The starting design was an antibody Fv modelled against an ACT domain-containing protein from Alphaproteobacteria. Every structure and binding outcome described here was computed, and none was measured.

Target sequence: MPRSRVHPAPSARVFCFSVQADADPGVMPRVLELFAKRNLVPDRWVSDVTGTTRRELSIDLQVAGLTPETSAYIARCLRQICGVTTVLTSEKGWGRPAERTER

Starting design: VH: EVQLVQSGAEVKKPGASVKVSCKASGYTLTKYWIHWVRQAPGQGLEWIGYILPFLSLTTYRRKFQGRVTMTADTSTSTVYMELSSLRSEDTAVYYCARGNRDEYGLAYWGQGTLVTVSS VL: DVQVTQSPSSLSASVGDRVTITCRSSQSLLNDLGDNGLSWYLHKPGKAPQLLIYEASNRASGVPDRFSGSGSGTDFTLTISSLQPEDFATYYCQQQRDTPNTFGQGTKVEIK

Structure prediction before any mutation:
């Protein structure tokens, strides 16, 4: 039985993912593929490389309109990516209506 | 209604390049990944890669790496696929395609662009 | 790379027949949410491919209910319960578990 997949109602929950990883060039493509394969586009993506002796990659993602179940799935997938060391999740309110009808 | 309308057929010589356009309408281009797929005569469908117009980020199938470039122009709601160093085996119909948000599958397809590479 | 292999490569059938096409993946296509990254397409010469089934078993919008998909993990089936004249075409499965998002080699269905 397929899960019911309802496009988000006008109120938008914004799920935030803070990814810490080795500054390995393979990490970013693997993170992007996770979104691409389900036709998801993050609403915000900010990445930085930091550190002087051990270079680290920080990626901050925000995705509006996910269900909590899908958000938890994404967090699990991110944690499994080779080179990712930490994934922290949080949720914030979103002040504008989510798009409802486009598929 | 979602539509993907591609540029017209092209005839090219080996060694040349071709740039196929895919104009999106009925939705916001930056909110979806665009895939490119081709079919050579007598062959099956072959995935080439995809582009995220929002970030201008691309992933290409390895066999095309170095010869394919995908770009997007958000002001005209158009994505492009350019294939260089053309060979006769690149003769194919080229399609752009898009899925639905948070689902597998490519629900919307352009009409296809025939690219013929001949001496 | 994840490979998908279809069987048979071609078949001939009469209008009204039940037709079954299989797709086997080299790796499981099932994710933790219970969704399989497996789609089925219909393709006729001169036309764009048409999505028939997504996530193994869900009919795409506008697809007649004679088309159904089943299976999970590595083994998948497309069934046409009563073949119609407009159904002769080549059918493809596609995986989207990993890039490259590979297609099966295709199954040509010809109407006798």
């Amino acid at each position: 039985m397929p899960r019911s997949r309802v496009h988000p109602a006008p109120s938008a929950r914004v799920f935030c993912f803070s990814v810490q990883a080795d500054a390995d060039p393979g990490v970013m493509p693997r993170v992007l593929e996770l979104f691409a394969k389900r036709n998801l586009v993050p609403d915000r993506w900010v990445s930085d490389v930091t550190g002087t002796t051990r270079r680290e990659l920080s990626i901050d993602l925000q995705v509006a309109g996910l269900t909590p179940e899908t958000s938890a799935y994404i967090a699990r997938c991110l944690r499994q990516i080779c080179g990712v060391t930490t994934v922290l999740t949080s949720e914030k309110g979103w002040g504008r209506p989510a798009e409802r009808t486009e598929r | 209604e979602v539509q993907l309308v591609q540029s017209g057929a092209e005839v090219k010589k080996p060694g040349a390049s071709v740039k196929v356009s895919c104009k999106a309408s009925g939705y916001t281009l930056t909110k979806y990944w665009i895939h490119w797929v081709r079919q050579a005569p007598g062959q099956g469908l072959e995935w080439i890669g995809y582009i995220l117009p929002f970030l201008s980020l691309t992933t290409y199938r390895r066999k095309f790496q170095g010869r394919v470039t995908m770009t997007a122009d958000t002001s005209t709601s158009t994505v492009y696929m350019e294939l260089s160093s053309l060979r006769s085996e690149d003769t194919a119909v080229y399609y752009c395609a898009r899925g639905n948000r948070d689902e597998y599958g490519l629900a919307y397809w352009g009409q296809g662009t025939l690219v013929t590479v001949s001496s | 790379d994840v490979q998908v292999t279809q069987s048979p490569s071609s078949l001939s059938a009469s209008v009204g027949d039940r037709v079954t096409i299989t797709c086997r993946s080299s790796q499981s296509l099932l994710n933790d949410l219970g969704d399989n990254g497996l789609s089925w397409y219909l393709h006729k010469p001169g036309k764009a491919p048409q999505l028939l089934i997504y996530e193994a078993s869900n009919r795409a919008s506008g697809v007649p209910d004679r088309f159904s998909g089943s299976g999970s993990g590595t083994d998948f089936t497309l069934t046409i319960s009563s073949l119609q004249p407009e159904d002769f075409a080549t059918y493809y499965c596609q995986q989207q578990r990993d890039t490259p998002n590979t297609f099966g080699q295709g199954t040509k269905v010809e109407i006798k």

Residues are numbered sequentially along each chain, not by an antibody scheme. The Fv sat over the target helix that ends at K37 and R38, and over the loop following it. VH W33 lay against target L32, F35, A36 and N39, with the hydrophobic side chains of CDR-H2 alongside, while CDR-H3 wrapped the end of the helix. CDR-L3 met target E33 and K37, and CDR-L1 reached a neighbouring helix around target Y73. This design served as the first running best.

## Design 1: VL D35N

VL D35N was predicted to be harmless, but brought no gain and was not kept. In CDR-L1, the aspartate had formed a salt bridge with target R38, which the neutral asparagine only grazed. That charge pair seemed dispensable, perhaps because VH D102 also paired with the same arginine.

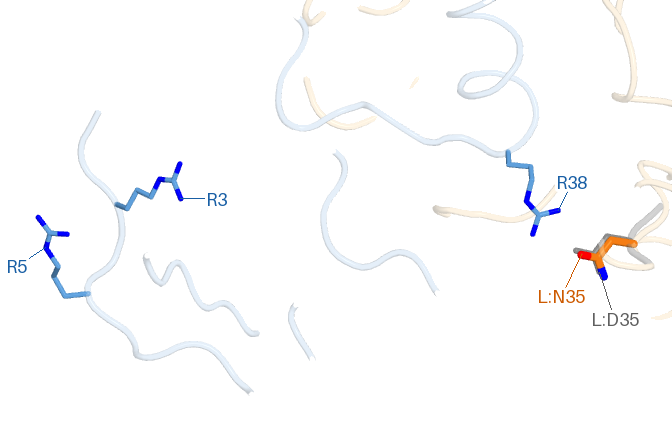
VL D35N is shown near target R3, R5 and R38, with the old side chain gray, the new one orange and target residues blue. The close-ups each come from a single predicted structure, whose polar contacts are dashed; the text follows the consensus of the predictions, so the two can differ.

## Design 2: VH T28N

VH T28N came out behind the running best in the prediction. The threonine, in CDR-H1, had made only glancing contact with target E102, and the variant could not be placed reliably on the target. The contacts did not explain the loss.

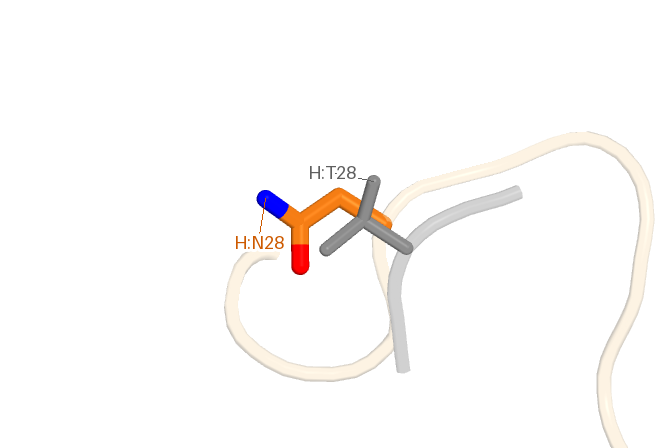
VH T28N is shown with no target residue close enough to be drawn.

## Design 3: VH Y104Q

VH Y104Q was predicted to be very harmful. The CDR-H3 tyrosine had rested against target K37 and R38, and with glutamine the binding arrangement became uncertain. An aromatic ring offers a broad surface to the long side chains of lysine and arginine, which a flexible amide probably could not replace.

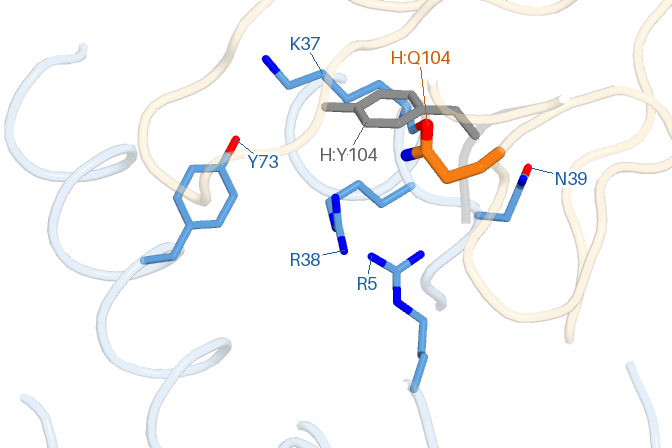
VH Y104Q is laid onto the earlier design's pose, near target K37, R38, N39 and Y73.

## Design 4: VH F54L

With VH F54L, the design fell behind in the prediction. The CDR-H2 phenylalanine had leaned on target V41, and the leucine variant gave no dependable model of the complex. Since leucine is also hydrophobic, the size or flat shape of the ring may have mattered.

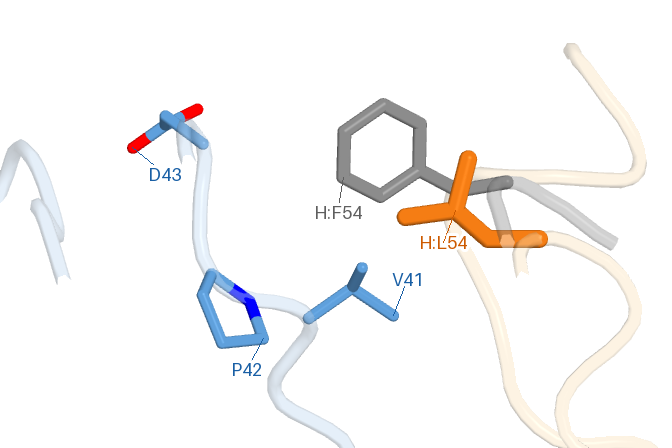
VH F54L is shown with target V41, P42 and D43.

## Design 5: VL D98S

VL D98S came out level with the running best and was set aside. The CDR-L3 aspartate had sat near the like charge of target E33, whereas serine just brushed that residue. Meanwhile, VL R97 now lay close to target K37, so one repulsion may have been exchanged for another.

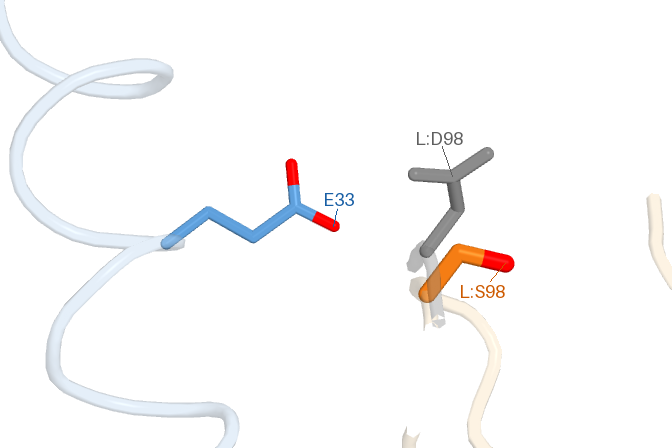
VL D98S is shown beside target E33.

## Design 6: VH D102K

The prediction put VH D102K far behind. This CDR-H3 aspartate had held target R38 through a salt bridge and backbone hydrogen bonds, while also touching target L40. No trustworthy pose emerged for the variant, plausibly because lysine would bring a positive charge up against the arginine.

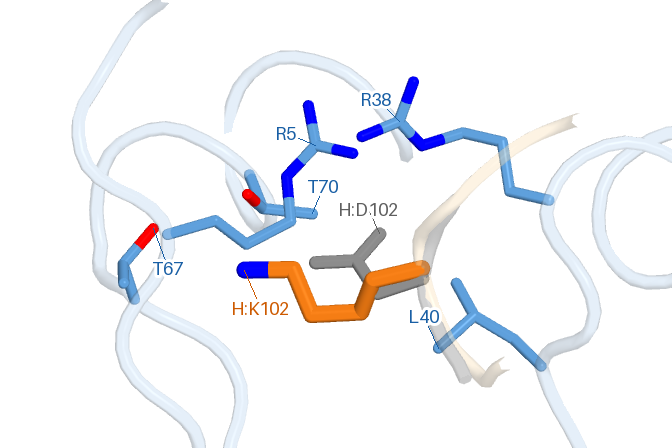
VH D102K is laid onto the earlier design's pose, near target R5, R38, L40 and T70.

## Design 7: VH K31R

VH K31R was predicted to be harmful. The CDR-H1 lysine had made a salt bridge with target E99, and the arginine variant had no reliable placement. The charge was unchanged, so the bulkier guanidinium group may have fitted poorly, though the contacts could not confirm this.

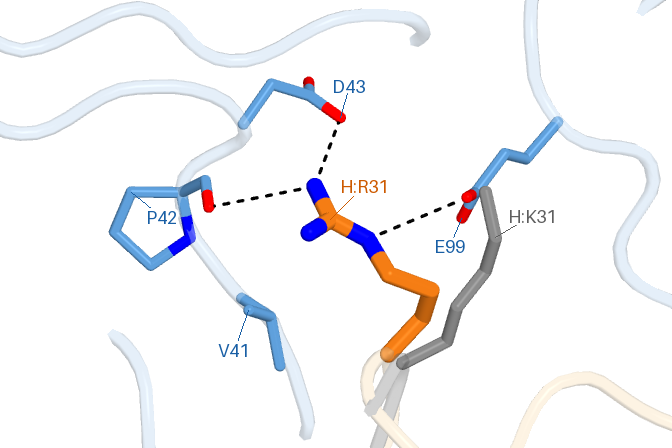
VH K31R is shown with target V41, P42, D43 and E99.

## Design 8: VH D102L

VH D102L came out far behind in the prediction and left the pose unresolved. Leucine could in principle have kept the contact with target L40, but not the salt bridge with R38. The large losses with both lysine and leucine suggested that this position needed the aspartate's charge, its compact shape, or both.

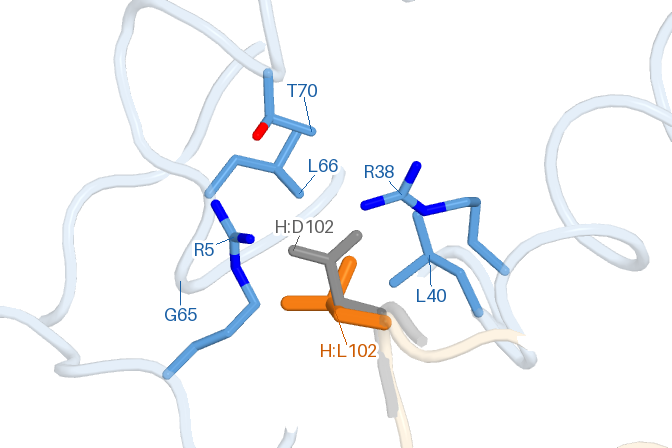
VH D102L is shown among target R38, L40, L66 and T70.

## Design 9: VL N31D

VL N31D was predicted to be helpful and replaced the starting design as the running best. The CDR-L1 asparagine had lain against target Y73, while the similarly sized aspartate formed a salt bridge with target R38. An acid beside that arginine was a likely source of the gain, although other contacts shifted too.

VH F54 picked up target D43, VL E55 paired with target R3, and VL R97 came near the like charge of target K37. VH D102 lost a backbone hydrogen bond to target R38, and VL D32 lost its salt bridge with target R76.

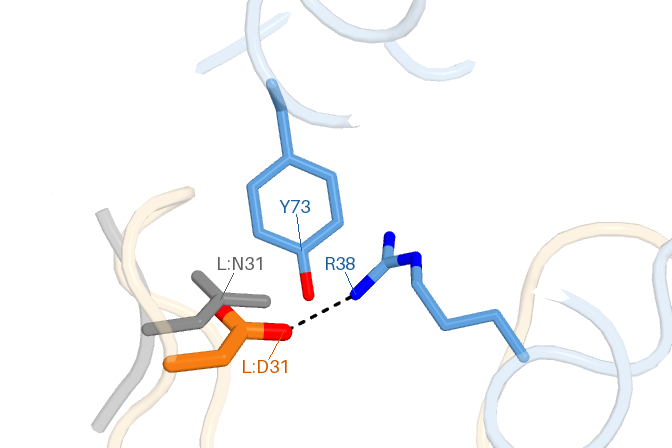
VL N31D is shown with target R38 and Y73.

## Design 10: VL R97E

Adding VL R97E brought the design out ahead in the prediction, making VL N31D + VL R97E the running best. The CDR-L3 arginine had faced target K37, positive against positive. Glutamate lay along that lysine and formed a salt bridge with it. Turning repulsion into attraction apparently outweighed the loss of the pairing between VL E55 and target R3.

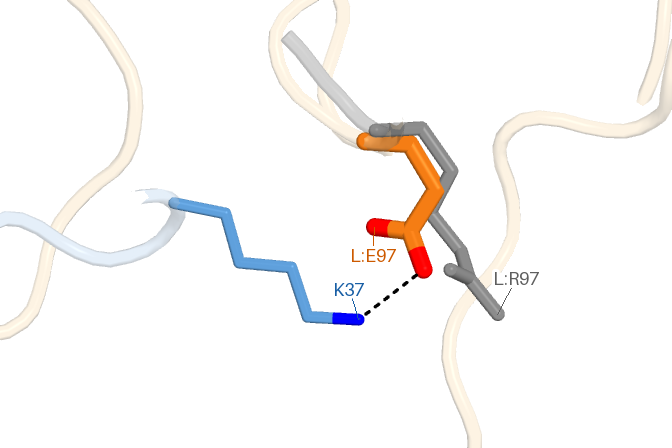
VL R97E is shown beside target K37.

## Design 11: VL D32L

VL D32L made no appreciable difference to the prediction and was not carried forward. Leucine kept this CDR-L1 position's contact with target Y73, and added contact with C77 and a backbone hydrogen bond to R76. Its neighbour VL L33 lost touch with target T70, so the changes may have cancelled.

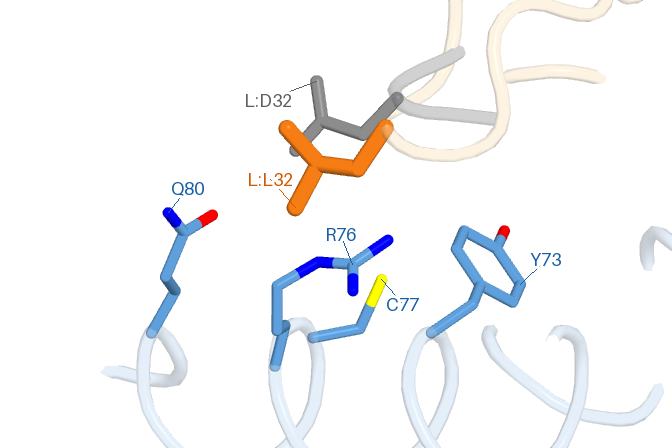
VL D32L is shown with target Y73, R76, C77 and Q80.

## Design 12: VH F54R

VH F54R came out behind the running best in the prediction. Arginine exchanged the ring's contact with target V41 for a hydrogen bond to the backbone of P42. A backbone hydrogen bond to target N39 appeared at VH G99 and disappeared at VH E103. VH W33 also lost target F35, and VH K31 lost the salt bridge it had by then formed with target D43. Together with the leucine result, this pointed to a preference for an aromatic ring at VH 54.

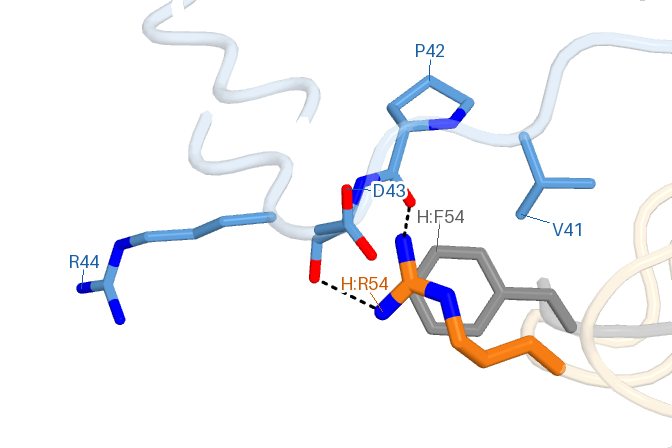
VH F54R is shown with target V41, P42, D43 and R44.

## Design 13: VH L57Y

VH L57Y was predicted to be helpful and joined the two VL mutations in the running best. The CDR-H2 leucine had contacted target L32, whereas tyrosine covered both L32 and P29, about a helical turn apart. VH F54 also gained contact with target R44. The larger side chain probably helped by covering more of the helix's nonpolar face.

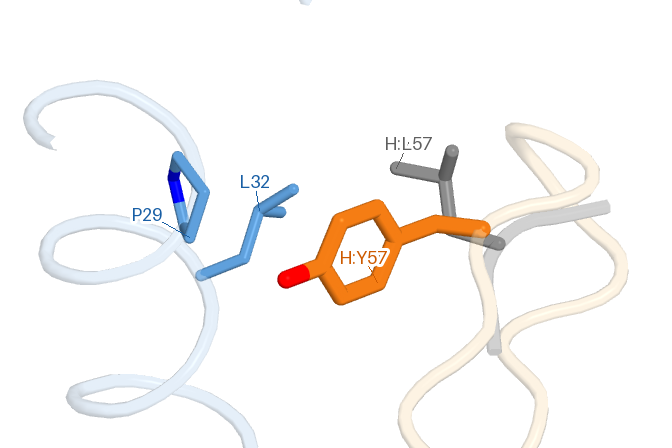
VH L57Y is shown with target P29 and L32.

## Design 14: VL D31E

VL D31E came out even in the prediction, so aspartate stayed. In the running best, the aspartate paired with target R38 and touched Y73. The longer glutamate kept both, adding a salt bridge with target K37 and a hydrogen bond to Y73. Either acid seemed sufficient, with the added contacts perhaps offset by the cost of ordering a more flexible side chain.

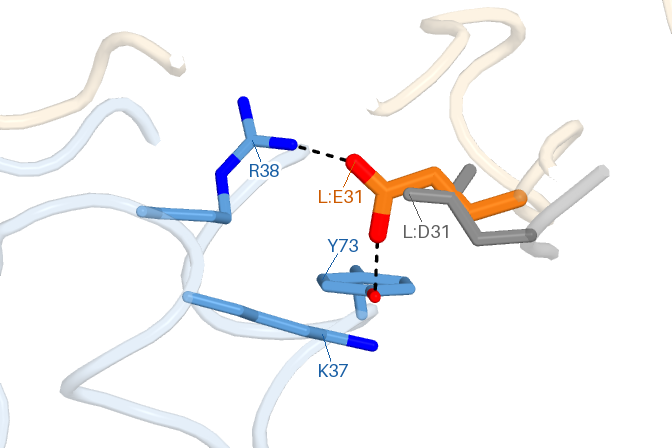
VL D31E is shown with target K37, R38 and Y73.

## Design 15: VH Y108W

VH Y108W was predicted to be harmless, and the running best was unchanged. Neither ring made persistent contact with the target from this position at the base of CDR-H3, which probably explained the lack of effect.

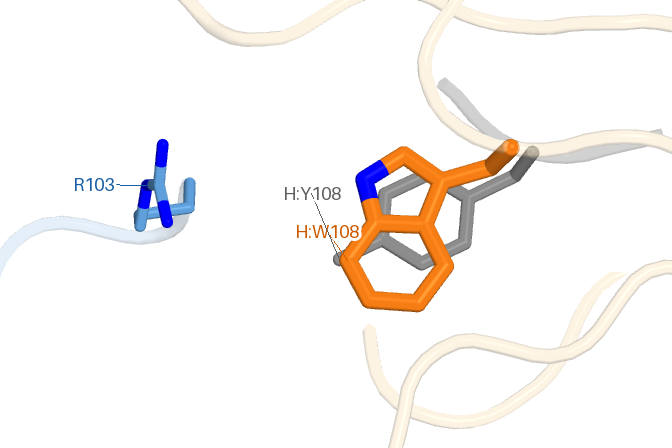
VH Y108W is shown with target R103.

## Design 16: VH Y32H

The prediction placed VH Y32H about level with the running best, and it was not kept. The CDR-H1 tyrosine had rested on target E102 and hydrogen-bonded to its backbone. Histidine only skimmed target V41, E102 and R103, but VH T28 gained a backbone hydrogen bond to E102. Either that compensated, or the tyrosine's hold on the target's tail had contributed little.

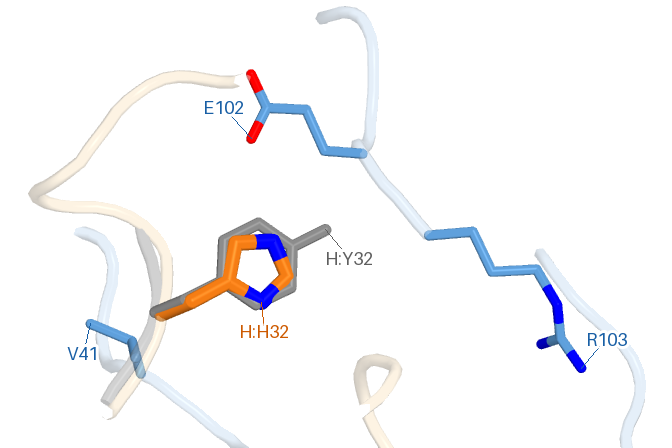
VH Y32H is shown with target V41, E102 and R103.

## Design 17: VL L33D

VL L33D came out neither ahead nor behind in the prediction, and leucine was retained. In CDR-L1, leucine had covered target E69, T70 and Y73. Aspartate kept Y73, lay against R3, and formed salt bridges with target R3, R38 and R76.

Elsewhere, VH F54 reached target P42, VH D102 reached target T70, and VL D32 hydrogen-bonded to target Q80. VH R101 lost target L40, and VL D35 lost its pairing with target R38. The new charge pairs seemed only to balance the contacts given up.

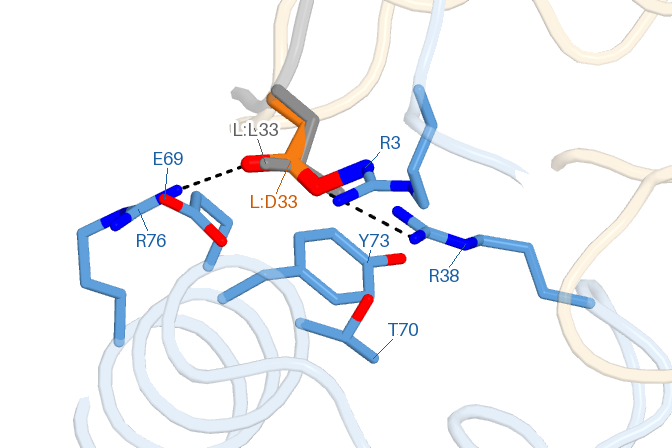
VL L33D is shown with target R3, R38, E69, T70, Y73 and R76.

## The final design

The best design overall was VL N31D + VL R97E + VH L57Y. It came out far ahead of the start in the prediction, with a confidently modelled interface.

Final design: VH: EVQLVQSGAEVKKPGASVKVSCKASGYTLTKYWIHWVRQAPGQGLEWIGYILPFLSYTTYRRKFQGRVTMTADTSTSTVYMELSSLRSEDTAVYYCARGNRDEYGLAYWGQGTLVTVSS VL: DVQVTQSPSSLSASVGDRVTITCRSSQSLLDDLGDNGLSWYLHKPGKAPQLLIYEASNRASGVPDRFSGSGSGTDFTLTISSLQPEDFATYYCQQQEDTPNTFGQGTKVEIK

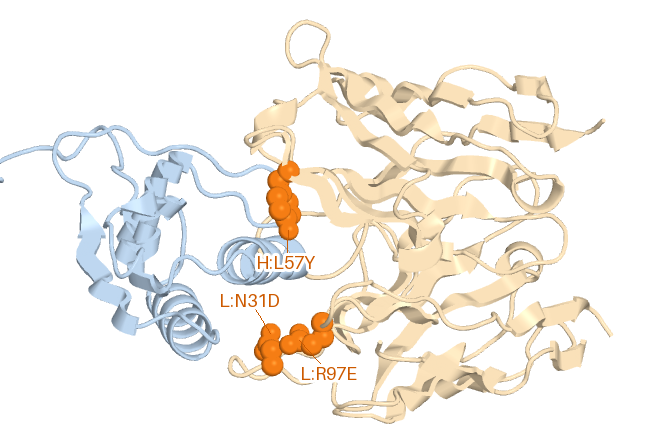
The whole final complex is shown with the target pale blue, the binder pale orange and the side chains that differ from the start as orange spheres.

## What the predictions favored

The predictions favored acidic and aromatic side chains around target K37 and R38: aspartate at VH 102 and either acid at VL 31 for the arginine, glutamate at VL 97 for the lysine, and tyrosine at VH 104 against both. On the adjoining nonpolar surface they favored rings, with VH F54 on target V41 and VH Y57 across target P29 and L32. VH W33 and the CDR-H3 backbone bonds to target R38 and N39 were also central in the models, though not tested in isolation.

Extra contacts alone brought no predicted gain at VL 31, 32 or 33, and VL 35, VL 98, VH 32 and VH 108 each tolerated the substitution tried. The changes most clearly to avoid were lysine or leucine at VH 102 and glutamine at VH 104. The predictions also disfavored leucine or arginine at VH 54, arginine at VL 97 facing target K37, and even the mild-looking VH T28N and VH K31R.